The starting design was an 88-residue helical minibinder modelled against TsaE, a tRNA threonylcarbamoyladenosine biosynthesis protein from Pseudomonadota. Its third, fourth and fifth helices lay across loops, strands and a helical stretch of the target.

Target sequence: MKPLAEFLLPDEEAGRRFGARLGLCLRPGMTVLLQGPVGAGKSHLARAAIRALAGEAVDVPSPTFTLVQTYETPQGEVWHADLYRLGDAGEVAELGLADAMGRDILLIEWPDRLGDYTPTDAITVTLAYEGEGRRLAISGAAEGLLACLEGSA

Starting binder: MKSVLESLLPGEGGVTEEDFKEEFRKFLEDFKNASLEEKKEQIRELQAFLERLFSGTKAERHVSFAATRALNEFFKKNPEVRKLFYSV

Binder Gln47, Leu50 and Phe85 gathered around target Phe65, while binder Glu51 and Arg61 formed salt bridges with target Arg85 and Glu91, respectively. All structures and outcomes here were computed, and none was tested experimentally. Every replacement was in the binder.

The first variant combined Leu50 to Phe, Phe54 to Trp and Tyr86 to Arg, and its predicted interaction was weaker than the starting design's. The original side chains had touched target Phe65, Leu67, Arg85, Pro61 and Gln69. Larger rings may have crowded the interface, but the variant could not be placed reliably.

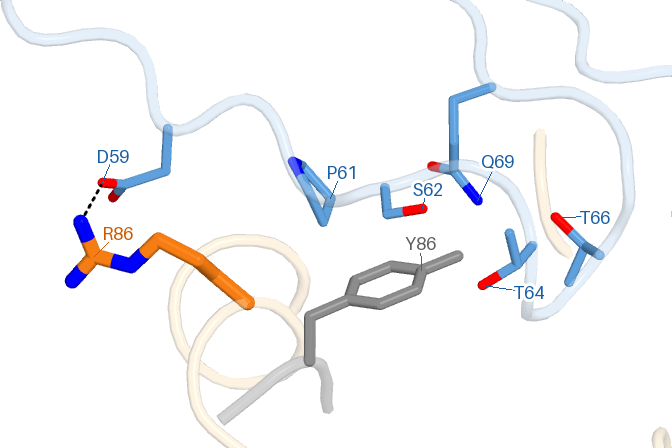
Tyr86 to Arg near target Pro61 and Gln69, with the old side chain gray, the new one orange and target residues blue. The close-ups each come from a single predicted structure, whose polar contacts are dashed; only those that persist from model to model count as bonds in the text.

Carrying Leu50 to Ala, Glu73 to Met and Tyr86 to Asn, the binder had a far weaker predicted interaction than the starting design. No dependable pose emerged. Removing Glu73's negative charge beside target Glu77 may have been outweighed by shrinking side chains that had rested on target Phe65 and Pro61.

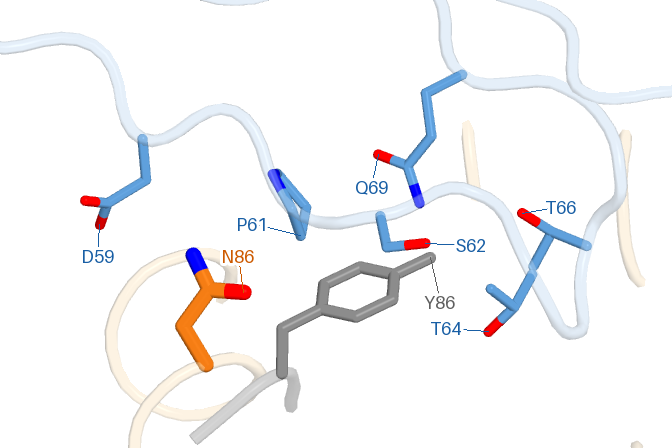
Tyr86 to Asn, with target Pro61, Thr66 and Gln69.

Against the starting design, Leu50 to Val, Arg69 to Lys and Asn72 to Thr were predicted to leave a much poorer binder. Arg69 and Asn72 had hydrogen-bonded to the backbone of target Glu94 and Val68, respectively. Such bonds depend on reach and geometry, though the uncertain pose left their fate unknown.

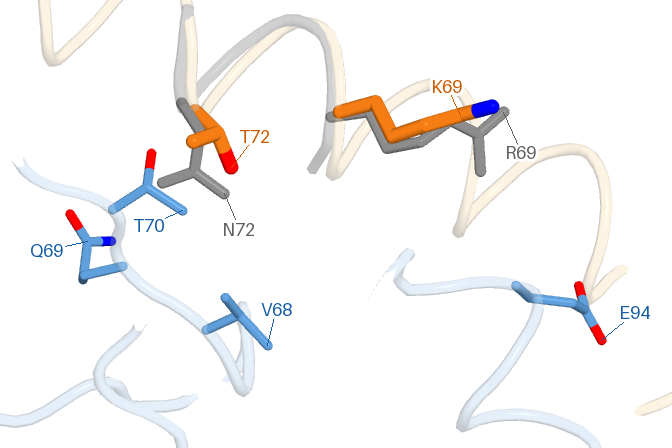
Asn72 to Thr and Arg69 to Lys, laid onto the earlier pose, with target Val68, Gln69 and Glu94.

Ala66 to Met with Tyr86 to Phe made the predicted interaction stronger, and this became the best design so far. Phe86 still packed against target Pro61 and Gln69 but lacked the hydroxyl that had bonded to Gln69, suggesting that the ring mattered more. Met66 made no steady contact, and binder Gln47 slipped off target Phe65, so the contacts did not explain the gain.

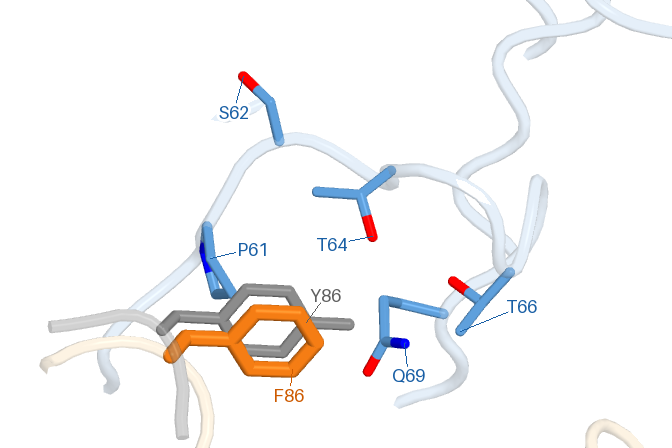
Tyr86 to Phe, with target Pro61 and Gln69.

With Leu50 to Ile, Phe54 to Ser and Lys76 to Arg, the modelled interaction was far weaker than that of the best design so far. The binding mode was unresolved. A small, polar serine probably could not replace the ring's packing against target Phe65, Leu67 and Arg85, although disturbing Lys76's salt bridge to target Glu77 could also have contributed.

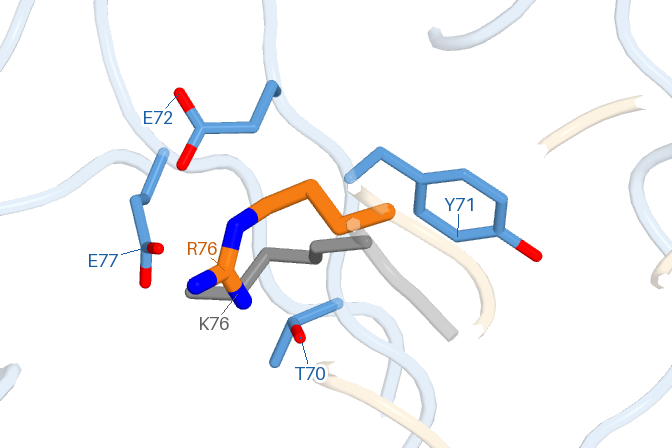
Lys76 to Arg, laid onto the earlier pose, with target Thr70 and Glu77.

Phe65 to Leu and Arg82 to Lys were predicted to leave a poorer binder. Leu65 kept contact with target Glu91, Glu94 and Leu95 but no longer reached Leu67. Lys82 only grazed target Gln69 and Tyr71, whereas arginine had packed against Tyr71 and bonded to the Thr70 backbone. Either loss could have mattered.

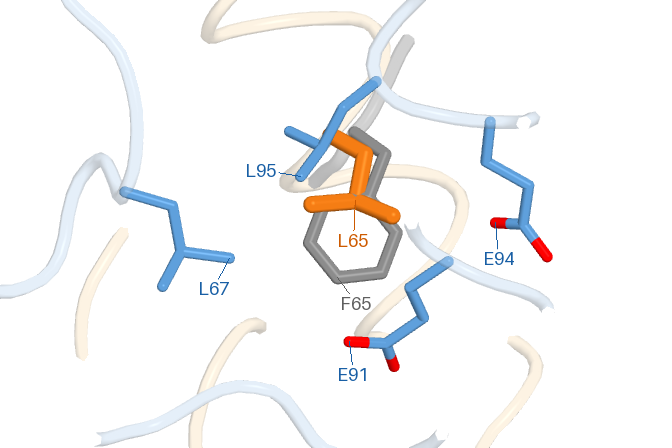
Binder Phe65 to Leu, with target Leu67, Glu91, Glu94 and Leu95.

Relative to the best design so far, Pro10 to Ser, Asp19 to Glu and Phe54 to Leu strengthened the predicted interaction, and all were carried forward. Only position 54 steadily touched the target, where leucine retained the packing against Phe65, Leu67 and Arg85. Binder Gln47 regained target Phe65 and binder Arg82 bonded to target Tyr71, while binder Arg69 lost its backbone bond. Leucine may have fitted more easily, but its effect was not isolated.

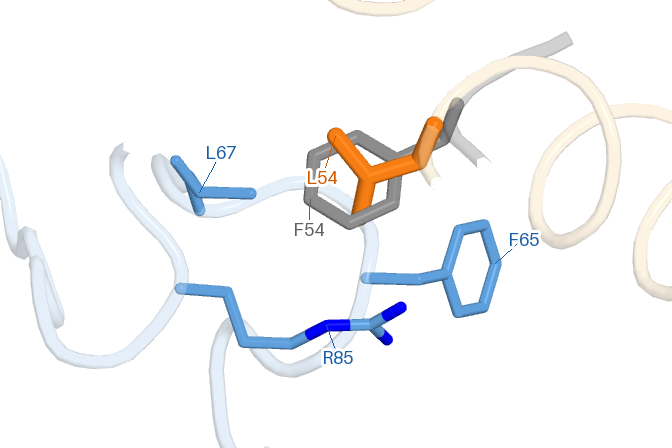
Phe54 to Leu, with target Phe65, Leu67 and Arg85.

Carrying Thr68 to Ser and Asn72 to Tyr, the binder formed a weaker predicted interaction. Ser68 still touched target Thr66. Asn72, however, had been bonding to the backbone of target Val68 and Thr70, and tyrosine merely packed against Val68. A compact amide seemed better suited to that strand than a bulky ring.

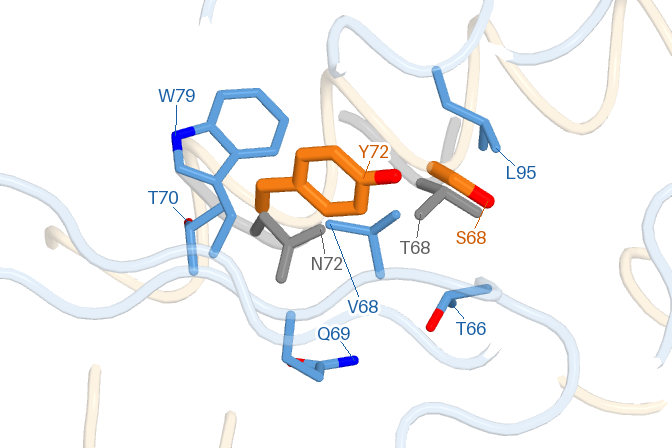
Asn72 to Tyr and Thr68 to Ser, with target Thr66, Val68 and Thr70.

Against the best design so far, Glu51 to Asn, Leu54 to Phe and Lys83 to Tyr gave a poorer predicted binder. Shorter and uncharged, Asn51 lost the salt bridge to target Arg85, a plausible cause. Phe54 and Tyr83 kept their predecessors' partners, though tyrosine offered no positive charge to target Asp59. Binder Phe85 also lost contact with target Phe65.

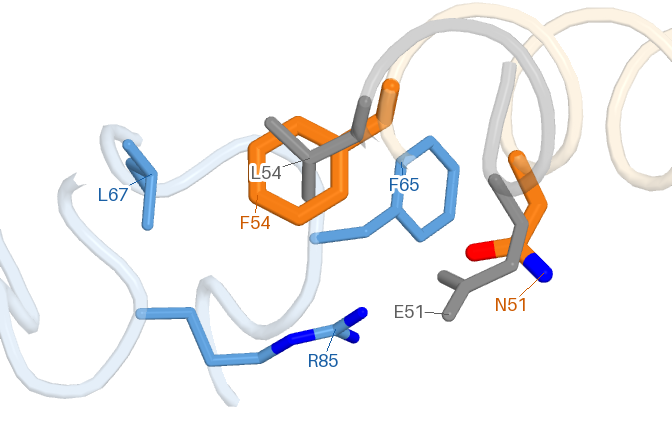
Leu54 to Phe and Glu51 to Asn, with target Phe65, Leu67 and Arg85.

Gln47 to Glu together with Arg61 to Ile made the predicted interaction far weaker. There was no trustworthy pose to inspect, but an isoleucine side chain could supply neither Arg61's salt bridge to target Glu91 nor its hydrogen bond to the target Arg85 backbone. Glu47 also added charge where glutamine had touched target Phe65.

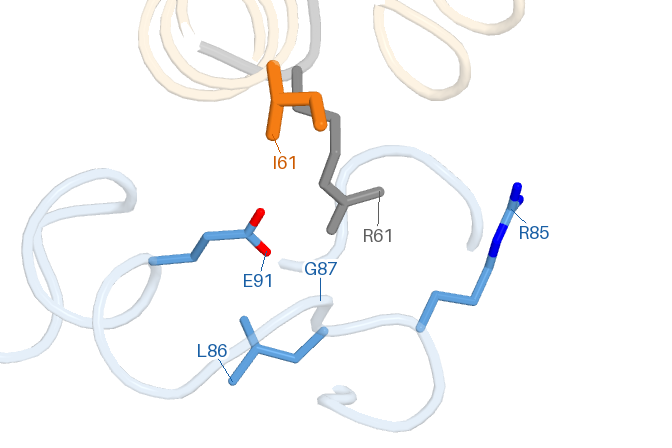
Arg61 to Ile, laid onto the earlier pose, with target Arg85 and Glu91.

With Asp30 to Glu and Glu60 to Gln, the modelled interaction roughly matched that of the best design so far. Neither position held a steady target contact before or after, and neither replacement was kept.

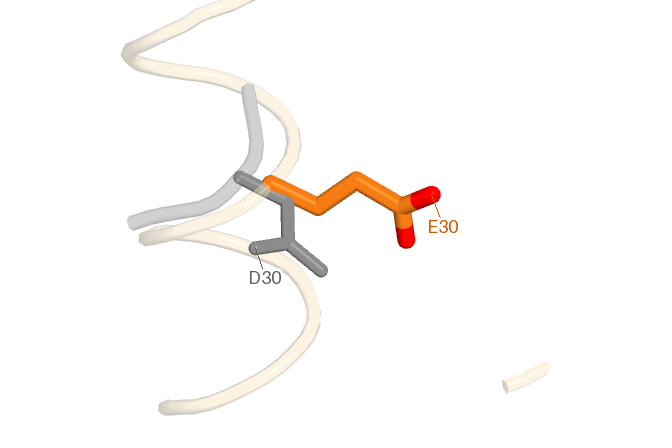
Asp30 to Glu, with no target residue close enough to draw.

Glu45 to Leu, Gln47 to Glu and His62 to Arg were predicted to leave a poorer binder. Leu45 made no steady contact, and Glu47 still packed against target Phe65. Despite its complementary charge, Arg62 only brushed target Glu94, to which histidine had hydrogen-bonded, so geometry may have counted for more than charge. Binder Arg82 also lost its bond to target Tyr71.

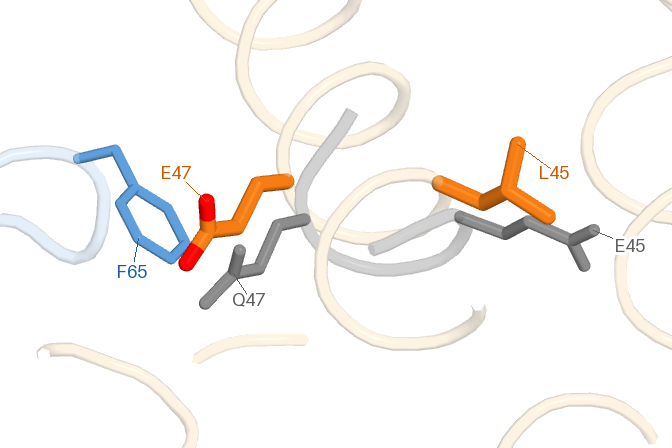
Gln47 to Glu and Glu45 to Leu, with target Phe65.

Relative to the best design so far, Arg61 to His, Asn72 to Arg and Lys76 to Glu greatly weakened the predicted interaction, and no reliable pose was found. Histidine probably lacked the reach and charge for target Glu91, while arginine replaced the amide that had bonded to the target strand. Glu76 put a negative charge where lysine had paired with target Glu77.

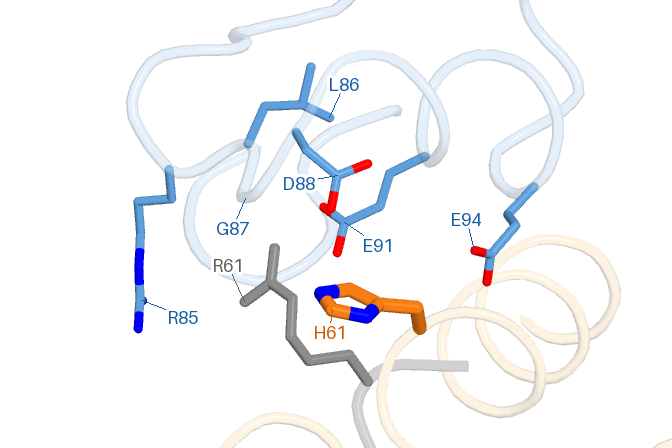
Arg61 to His, laid onto the earlier pose, with target Arg85 and Glu91.

Carrying Asp30 to Glu, Gln42 to Leu and Phe74 to Tyr, the binder formed a stronger predicted interaction and became the best design so far. None of these positions steadily touched the target, but binder Thr68 gained a hydrogen bond to the target Thr66 backbone. The effect may have been indirect, through how the binder's helices sat together.

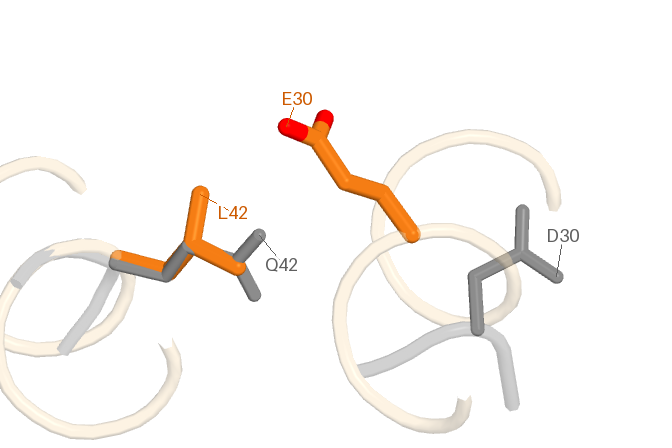
Asp30 to Glu and Gln42 to Leu, with no target residue close enough to draw.

Against that design, Glu51 to Trp, Leu54 to Phe and Asn72 to Asp were predicted to leave a much poorer binder. Trp51 packed against target Phe65 and Arg85 but gave up the salt bridge, and Phe54 kept leucine's partners. Asp72 bonded to target Thr70 but not to the Val68 backbone, perhaps because a carboxylate cannot donate hydrogen bonds. Binder Thr68 and Arg82 also lost their bonds to target Thr66 and Tyr71, respectively.

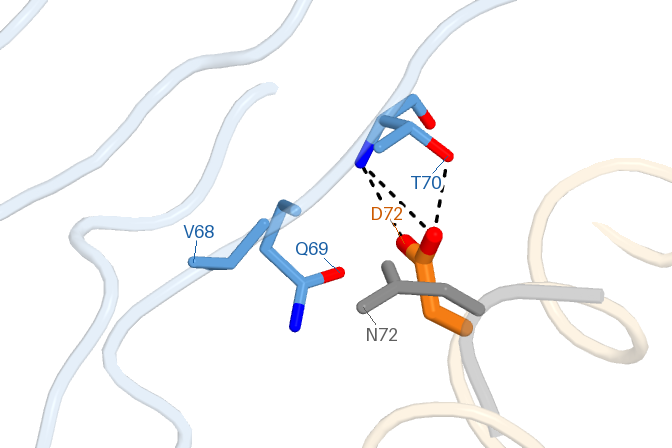
Asn72 to Asp, with target Val68, Gln69 and Thr70.

The best design overall carried Pro10 to Ser, Asp19 to Glu, Asp30 to Glu, Gln42 to Leu, Phe54 to Leu, Ala66 to Met, Phe74 to Tyr and Tyr86 to Phe. It had a confidently modelled interface and was predicted to bind far better than the start.

Final binder: MKSVLESLLSGEGGVTEEEFKEEFRKFLEEFKNASLEEKKELIRELQAFLERLLSGTKAERHVSFMATRALNEYFKKNPEVRKLFFSV

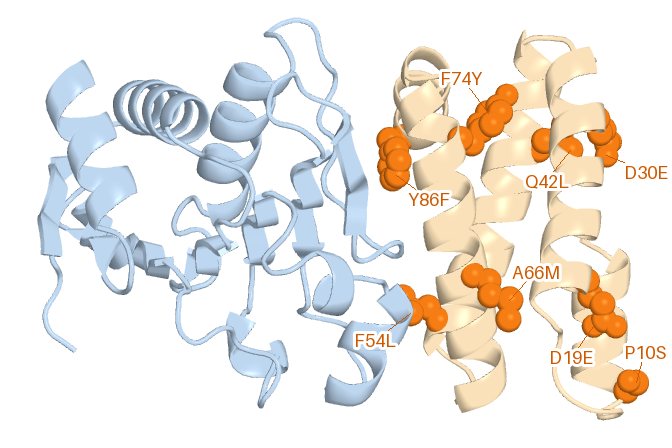
The whole final complex, with the target pale blue, the binder pale orange and side chains that differ from the start as orange spheres.

Because replacements came in groups, individual preferences remained inferences. The predictions favored nonpolar binder side chains at the main packing sites: Leu50, Leu54 and Phe85 around target Phe65, Phe65 against target Leu95 and its neighbors, and Phe86 on target Pro61. They favored salt bridges from binder Glu51, Arg61 and Lys76 to target Arg85, Glu91 and Glu77, respectively. They also favored well-placed hydrogen bonds, from binder His62 to target Glu94 and from binder Thr68, Asn72 and Arg82 to the target backbone between Thr66 and Thr70.

The binder changes to avoid, on these predictions, were removing or reversing those paired charges, replacing Leu50 or Asn72, putting serine or tryptophan at position 54, and giving up the ring at position 65 or 86.